# Supplementary note: sequential mutations of an antibody Fv against an RHS repeat protein

Target, RHS repeat domain-containing protein from *Escherichia coli*: KKEHTDGSVTQSQFDAVGRLKTQTDAAGRTTEYSPDVVTGLITRITTPDGRASAFYYNPHSDFPCATEDATGSRKTMTWSRYGQLLSFTNCSGYVTRYDRQLTSATG

Starting antibody Fv, HC and LC, each numbered sequentially from its first residue: VH: EVQLVESGGGVVQPGGSLRLSCVASGFTLSSSNMNWVRQAPGKGLEWVAFVRRRSNEKYYAESVRGRFTISRDDSKNTVFLQMDSLRPEDTAIYYCAKLIFLFLGFGGRTFFFHWGQGTLVTVSS VL: QSALTQPASVSGSPGQSITISCTGTTSDIGAFDYVSWYQQHPGKAPKAIIFDVSQRLSGISNRFSGSKFGNTASLTISGLQAEDEADYYCAALTDDDRWLFGGGTKVTVL

Computed backbone of the complex, before any changes:
């Protein structure tokens, strides 16, 4: 049994080299993933309602150091080698630490 | 079509050296995290070594640390494993494997997506 | 370096369901959801079938399902078919950023 709190993904579409492009839930709603064509790093995720979050990377990093959501809210982050969220800092510099990602893409 | 083709295996005496190669086609190696995973005859899989895309950061299983060196030449779409001071327990099929990093918003997902067919290394006297 | 623990073999008749366990520790399967499953037919390279505990790759039958409870991950194959006869391996990332594989389970279709 696999379920997400915001609904179940039923289809995932990858490009020819294995980069995730879209995921579609049971209601037919589609999330789009926009990779950088050179690096393959995801720079933008667009939810079904058309809202987009941007992701920014330090040189040589596999996971984003900062994100800006559709409302303009900005966070900075650190990650383990394989993408586990270790910390984030909002624009005011406060640091929040936790061992698990609290949210997925909004839908 | 994505392919990983390993070569360089063979028979070698204990204490000897071998250099394995893994030639990638159908994708750009420079954007991929690459690994060697081995399988001794009749046994399970054992992760051996990792080289990160772009930064070239490297990690090794404790059983091979100090004896094996992973490297990559992105201009030739090739990953290498230099194996020194070989021991009988290093006898195995060695697979080249691509580790996929997916970023789904607030977390990463990772697994061994593409595998080569392997090259056999036999260490015996 | 410890391996994840799997039964050496599991068998079932066509049409039945079987479950393969994969037991680790709080430092790997218990720590993270970086659990994946691989199918290996004789003489072939391993092929990924499930990642992130329960997510099937494209083209993998929904007869394959994955789950996790505590330090144990499970792969269930329902509607067992002859082509499912293969070796199956779990893999998990450890909290010191190394990979562990299970010892493998041979599935036999009777």

Every structure and every statement about binding in this note comes from computation, not from experiment.

## Round 1: HC G108V / LC L93I

The first round changes both chains of the starting design. HC G108, in CDR-H3, shares a backbone-to-backbone hydrogen bond with target G83. LC L93, in CDR-L3, rests against target Y82. The mutations place valine at the first position and isoleucine at the second.

The double mutant scores above the starting design, and both mutations are carried forward. V108 now contacts target F63, W79 and G83, while I93 keeps its contact with Y82. HC F50 also reaches Y82, although LC D97 loses its salt bridge with target R81. The likely reason is added nonpolar contact from V108, but the two mutations are not tested separately.

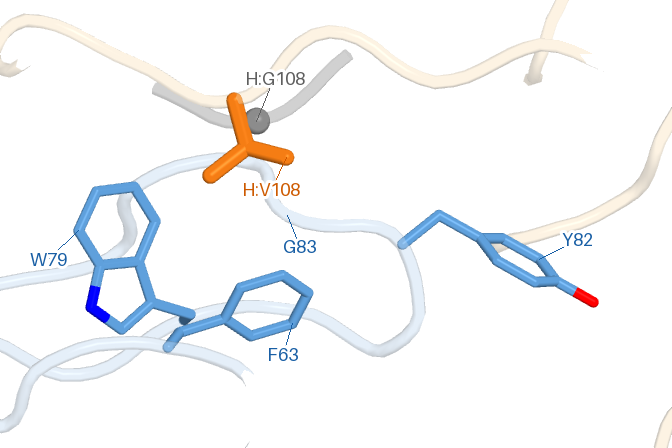
Close-up of HC G108V with target F63, W79, Y82 and G83; the old side chain is gray, the new one orange and the target's residues blue. Each close-up shows one of several predicted models, with close polar atoms joined by dashes; the discussion ignores those that don't recur across predictions.

## Round 2: LC F32E / LC D33E

Both mutations fall in CDR-L1. In the current lead, LC F32 lies against target Q84, and LC D33 has no steady contact with the target. Each is replaced by glutamate.

Predicted affinity is essentially unchanged, so the current lead stays as it is. E32 and E33 come only marginally close to target R100, with E33 also near Q84. LC Y34 loses its contacts with G83 and Q84, while HC R53 gains one with L41 and LC D95 one with R100. Perhaps these gains and losses offset each other; placing negative charge near R100 brings no visible net benefit.

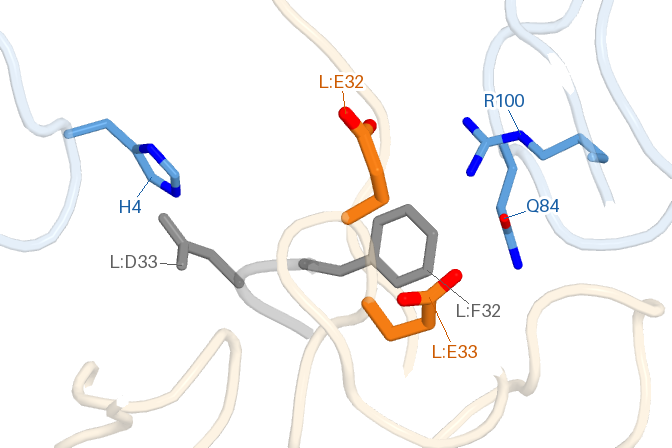
Close-up of LC F32E / D33E with target H4, Q84 and R100.

## Round 3: LC I93H

This round returns to LC position 93 in CDR-L3, where the isoleucine of the current lead touches target Y82. The mutation introduces histidine.

The variant scores far below the current lead and is not kept. The model offers no placement of H93 reliable enough to interpret, so its new contacts are unknown. A plausible reason is that a polar ring is a poor substitute for a compact, nonpolar side chain beside Y82.

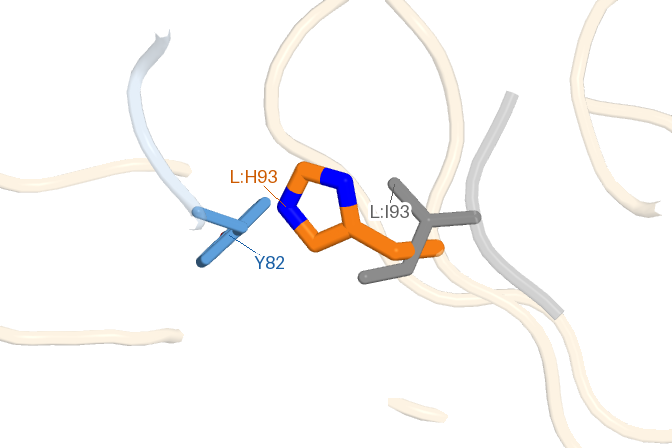
Close-up of LC I93H, laid onto the earlier design's pose, with target Y82.

## Round 4: LC L57F

LC L57 sits in CDR-L2 and has no steady contact with the target in the current lead. The mutation replaces it with phenylalanine, which is larger and aromatic.

This mutation is predicted to strengthen binding, and F57 joins the current lead. The new side chain lies against target F14. The gain comes despite the loss of HC L104's contact with Y33 and of the hydrogen bond from LC Y34 to the backbone of Q84. The extra size and aromatic character of phenylalanine probably let it use a nonpolar surface that leucine leaves untouched.

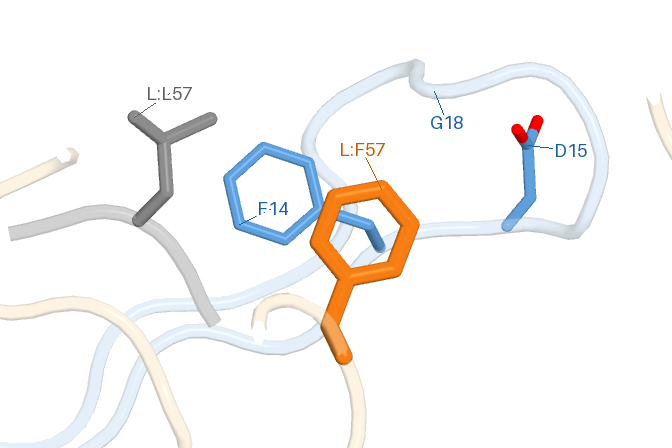
Close-up of LC L57F, with the old binder laid onto the new pose, and target F14, D15 and G18.

## Round 5: HC R53P / HC F103H

Two HC positions change together. R53, in CDR-H2, forms a salt bridge with target D62 and touches L41. F103, in CDR-H3, contacts I42, I45, F55, P64 and W79. Proline replaces the arginine, and histidine replaces the phenylalanine.

The modelled interaction gets much weaker, and the current lead is retained. P53 is left with only a marginal approach to D62. H103 hydrogen-bonds to the backbone of D62 and contacts F63 and P64, and the binder as a whole shifts on the target. HC R54 forms a salt bridge with D62 in the new pose, but this does not rescue the prediction. Loss of the positive charge at position 53 is a likely contributor; the pairing leaves the share of F103H unknown.

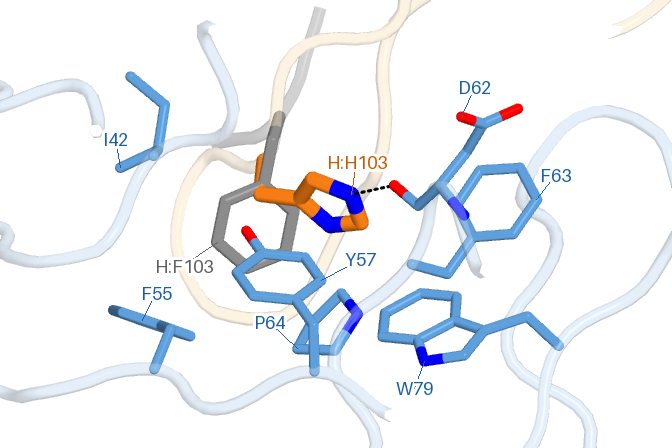
Close-up of HC F103H with target I42, F55, Y57, D62, F63, P64 and W79.

## Round 6: HC Y59R / LC D33E

HC Y59, in CDR-H2, rests against target R81 in the current lead. LC D33, in CDR-L1, has no steady target contact. The mutations give arginine at HC 59 and glutamate at LC 33.

Predicted affinity falls sharply, and neither mutation is kept. Neither new side chain has a placement that can be trusted. Since R59 would bring a second positive charge towards R81, repulsion between like charges may contribute, though the round cannot separate the two mutations.

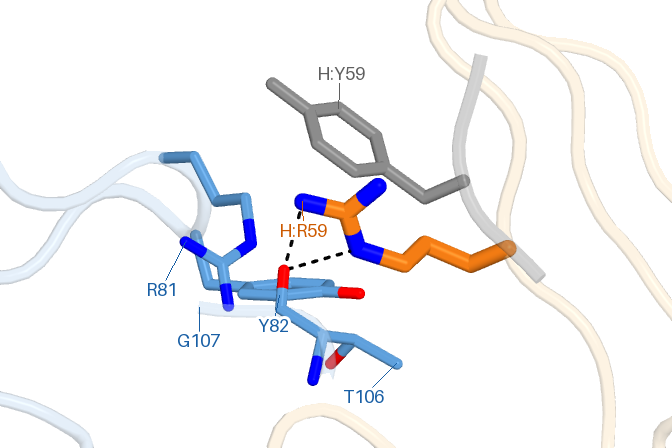
Close-up of HC Y59R with target R81, Y82, T106 and G107.

## Round 7: LC I93Y

LC I93 is mutated again, this time to tyrosine. In the current lead it makes its usual nonpolar contact with target Y82.

The variant scores far below the current lead, which remains unchanged. Y93 makes only slight contact with Y82, and the binder shifts on the target. HC F50 loses Y82 and HC Y59 loses R81, while HC S31 gains a hydrogen bond to the backbone of V38. The larger ring probably fits this spot less well than the smaller isoleucine.

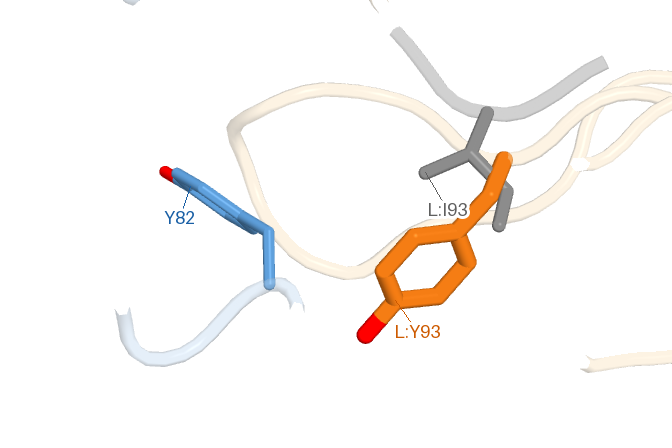
Close-up of LC I93Y, with the old binder laid onto the new pose, and target Y82.

## Round 8: HC F103N

HC F103, in CDR-H3, touches a largely nonpolar group on the target: I42, I45, F55, P64 and W79. The mutation substitutes asparagine, which is smaller and polar.

Predicted affinity is higher than for the current lead, so N103 is carried forward. Its side chain hydrogen-bonds to the backbone of I42 and to Y57, while contact with I42 and F55 remains. Elsewhere, HC S31 and H114 gain hydrogen bonds to the backbones of V38 and A16, whereas HC F50 loses Y82. The likely reason is that the amide can meet polar groups among these nonpolar neighbours, which a phenylalanine side chain cannot do.

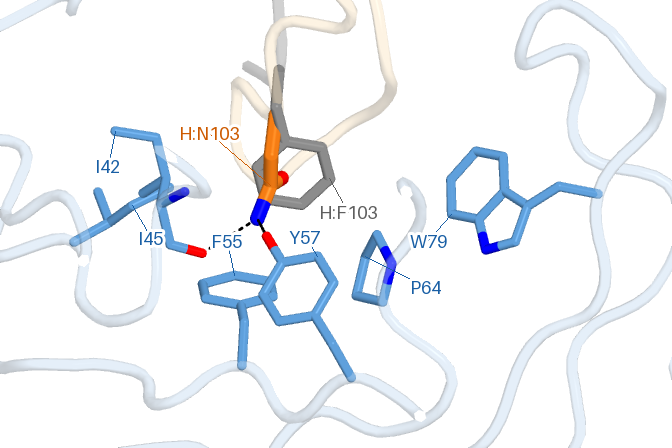
Close-up of HC F103N with target I42, I45, F55, Y57, P64 and W79.

## Round 9: LC I93Y

The tyrosine mutation at LC 93 is repeated, now with HC N103 in the background. I93 again contacts target Y82 before the change.

The mutation is predicted to weaken binding greatly, and I93 stays. No dependable placement of Y93 emerges. As in the earlier background, the size of the tyrosine ring is a reasonable suspect.

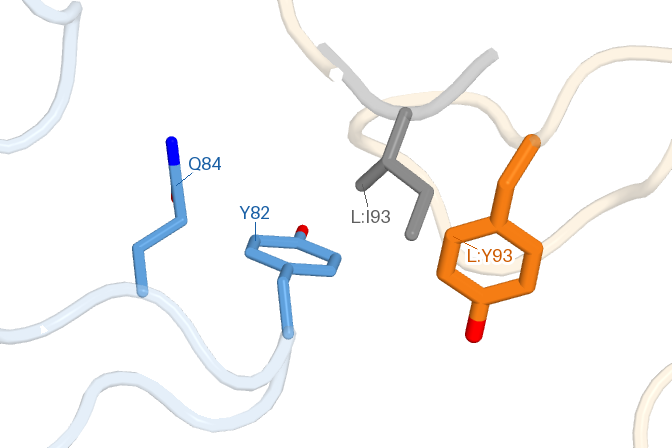
Close-up of LC I93Y in the HC N103 background with target Y82 and Q84.

## Round 10: LC R98F

LC R98 lies in CDR-L3 but has no steady contact with the target. The mutation exchanges its positive charge for an aromatic ring.

The modelled interaction becomes far weaker, and R98 is retained. F98 makes no steady target contact either. Nearby, LC T94 loses its backbone hydrogen bond to Q84, while the backbone of LC D97 gains one to R81. These small changes do not explain so large a drop.

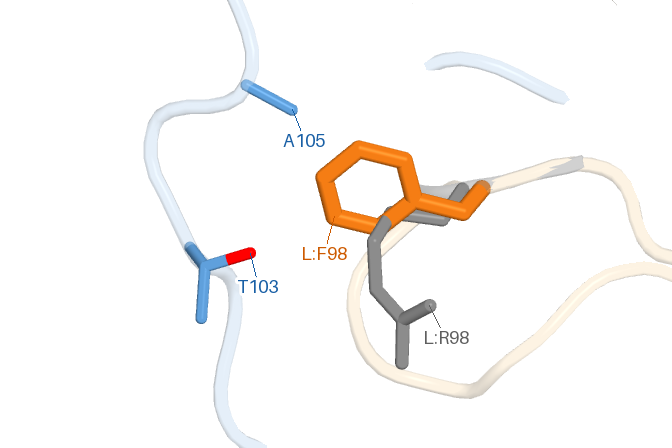
Close-up of LC R98F with target T103 and A105.

## Round 11: HC L102F

HC L102, in CDR-H3, contacts target F14 and L20. The mutation to phenylalanine keeps the side chain nonpolar but makes it larger.

The variant scores far below the current lead and is set aside. F102 has no placement firm enough to describe. Because nonpolar character is preserved, the greater size of the ring is the more likely problem.

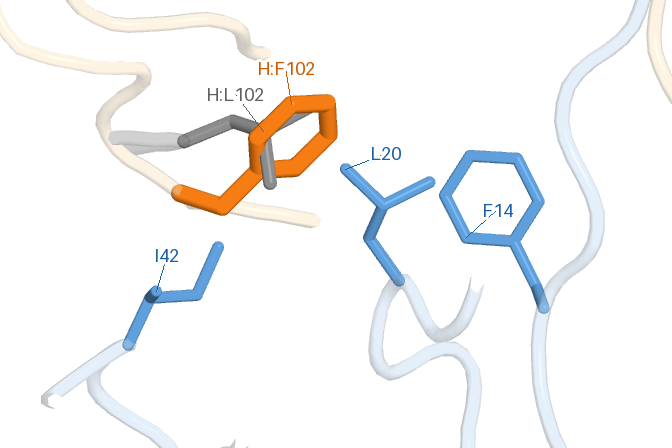
Close-up of HC L102F with target F14, L20 and I42.

## Round 12: HC L104R

HC L104, also in CDR-H3, rests against target Y33. Here arginine replaces leucine.

Predicted affinity drops by a wide margin, and the current lead keeps L104. The model does not settle on a credible position for R104. A charged side chain is probably a costly replacement for a nonpolar one at this contact.

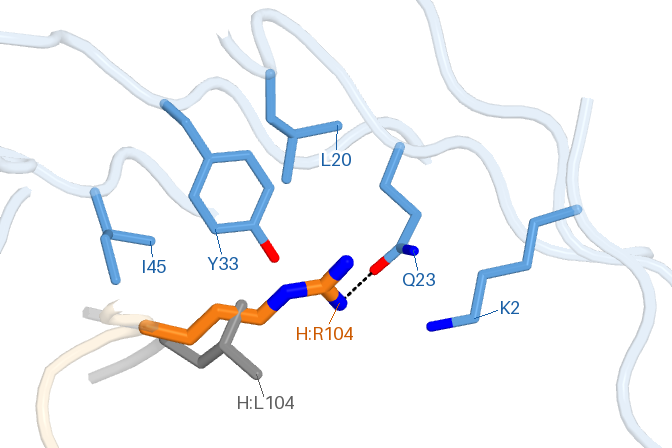
Close-up of HC L104R with target K2, L20, Q23, Y33 and I45.

## Round 13: HC N103A

This mutation trims HC N103 to alanine. In the current lead, the asparagine hydrogen-bonds to the backbone of I42 and to Y57, and also touches I42 and F55.

Binding is predicted to be much weaker, so N103 remains. The placement of A103 is too uncertain to interpret. Alanine's side chain cannot form hydrogen bonds, which may account for much of the loss.

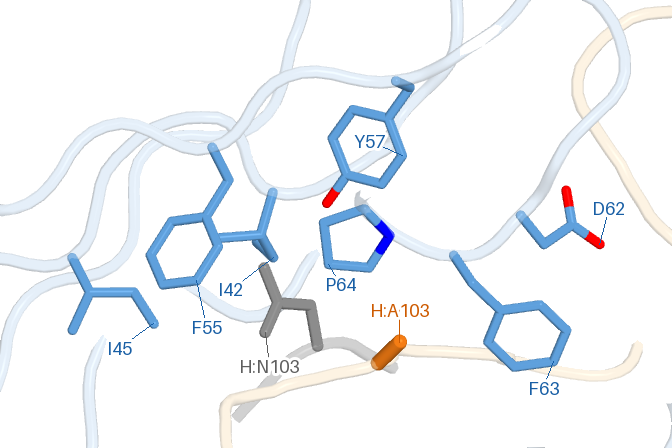
Close-up of HC N103A with target I42, I45, F55, Y57, D62, F63 and P64.

## Round 14: HC R53K

HC R53, in CDR-H2, hydrogen-bonds to the backbone of target S61 and forms a salt bridge with D62. Lysine preserves the positive charge but lacks arginine's guanidinium group.

The variant scores far below the current lead, and R53 is kept. K53 lacks a trustworthy modelled position. Charge alone therefore seems insufficient; lysine's smaller hydrogen-bonding group may serve S61 and D62 less well together.

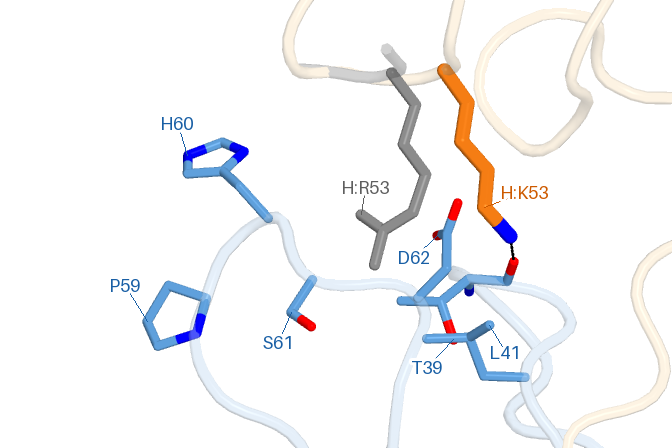
Close-up of HC R53K with target T39, L41, P59, H60, S61 and D62.

## Round 15: LC A31I / LC I93Y

LC A31, in CDR-L1, has no steady target contact, while LC I93 touches Y82. The first becomes isoleucine and the second tyrosine.

Predicted affinity is far lower, and neither mutation enters the current lead. Neither new residue can be placed with confidence. I93Y alone produces a similarly large loss in this same background, so it is a sufficient suspect; the effect of A31I cannot be read from the pair.

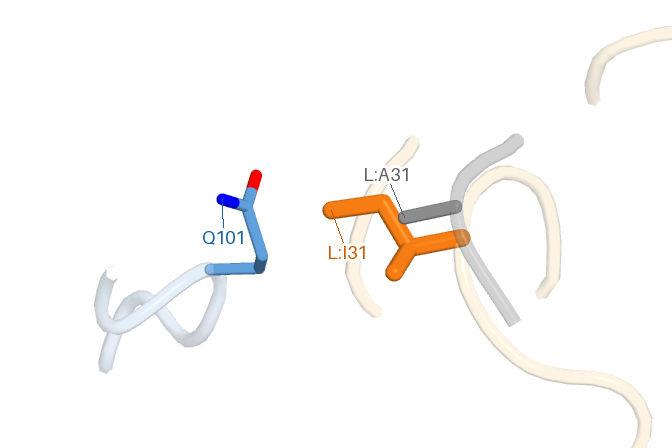
Close-up of LC A31I with target Q101.

## Round 16: HC R54G / LC I93Y

HC R54, in CDR-H2, makes only marginal contact with target H60. LC I93 again lies against Y82. Glycine replaces the arginine, and tyrosine the isoleucine.

The pair is predicted to weaken binding severely, and the current lead is unchanged. The new residues have no interpretable placement. The known penalty of I93Y could again account for the result, leaving R54G unresolved.

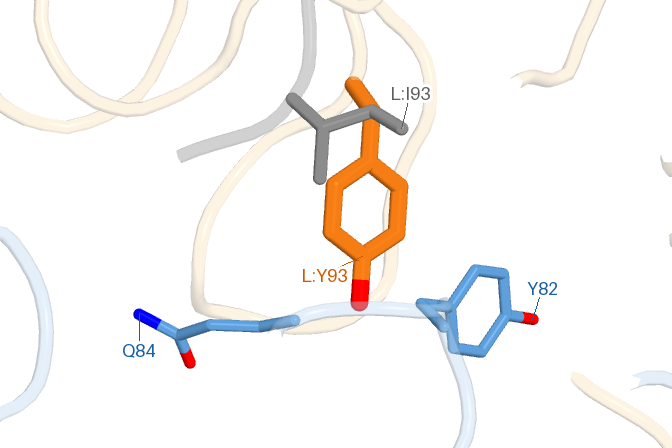
Close-up of LC I93Y, from the pairing with HC R54G, with target Y82 and Q84.

## Round 17: LC Y34R

LC Y34, in CDR-L1, hydrogen-bonds to the backbone of target G83 and lies against G83 and Q84. The mutation replaces the aromatic ring with arginine.

The variant scores below the current lead, a clear but less severe drop than many others, and Y34 is kept. R34 retains contact with Q84 but loses G83. LC D97 gains hydrogen bonds to S80 and to the backbones of R81 and Y82, yet gives up its salt bridge with R100. Loss of the tyrosine's contacts with G83 is the simplest explanation.

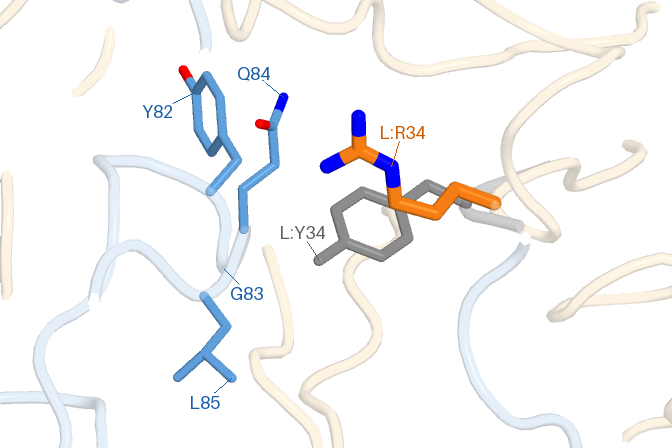
Close-up of LC Y34R with target Y82, G83, Q84 and L85.

## The overall best design

The best design overall is the one reached in round 8, carrying HC F103N / G108V and LC L57F / L93I. It scores far above the starting design, with moderate confidence in its predicted interface.

Best design, HC and LC: VH: EVQLVESGGGVVQPGGSLRLSCVASGFTLSSSNMNWVRQAPGKGLEWVAFVRRRSNEKYYAESVRGRFTISRDDSKNTVFLQMDSLRPEDTAIYYCAKLIFLNLGFGVRTFFFHWGQGTLVTVSS VL: QSALTQPASVSGSPGQSITISCTGTTSDIGAFDYVSWYQQHPGKAPKAIIFDVSQRFSGISNRFSGSKFGNTASLTISGLQAEDEADYYCAAITDDDRWLFGGGTKVTVL

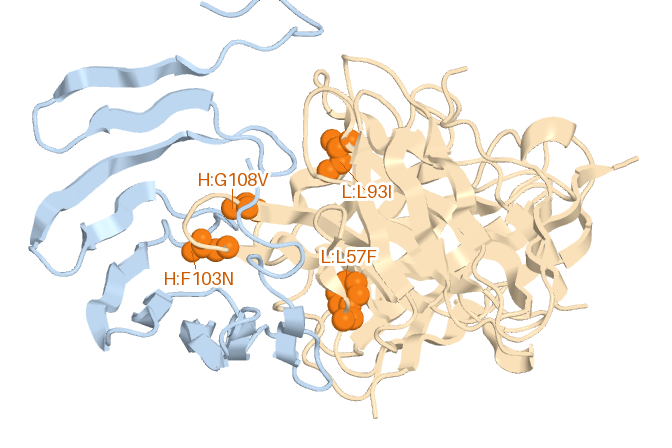
The whole final complex, with the target pale blue, the binder pale orange and the side chains that differ from the start shown as orange spheres.

## What this target wants from a binder

The predictions favor a CDR-H3 that combines nonpolar contacts with one well-placed polar residue. Leucine suits HC 102, beside F14 and L20, and HC 104, beside Y33; a larger ring at 102 or a charge at 104 is best avoided. At HC 103, asparagine is preferred over phenylalanine and alanine, consistent with a need for hydrogen bonding at I42 and Y57. Histidine there remains unresolved because it is tried only alongside R53P. Valine at HC 108 offers contact with F63 and W79, though its benefit is not separated from that of LC L93I.

In CDR-H2, arginine at HC 53 suits acidic D62 and the backbone of S61. Lysine is a poor substitute despite its charge, and the pair containing proline also fares badly. Tyrosine at HC 59 is the safer choice near R81, although the arginine variant is tested only with a second mutation.

On the light chain, a compact aliphatic residue suits position 93 against Y82: histidine and tyrosine both bring large predicted losses. Phenylalanine at 57 makes good use of F14, and tyrosine at 34 is favored over arginine beside G83 and Q84. Position 32 seems more permissive, since glutamate there, paired with D33E, leaves the prediction about the same. Arginine at 98 is worth keeping even though its contacts do not show why.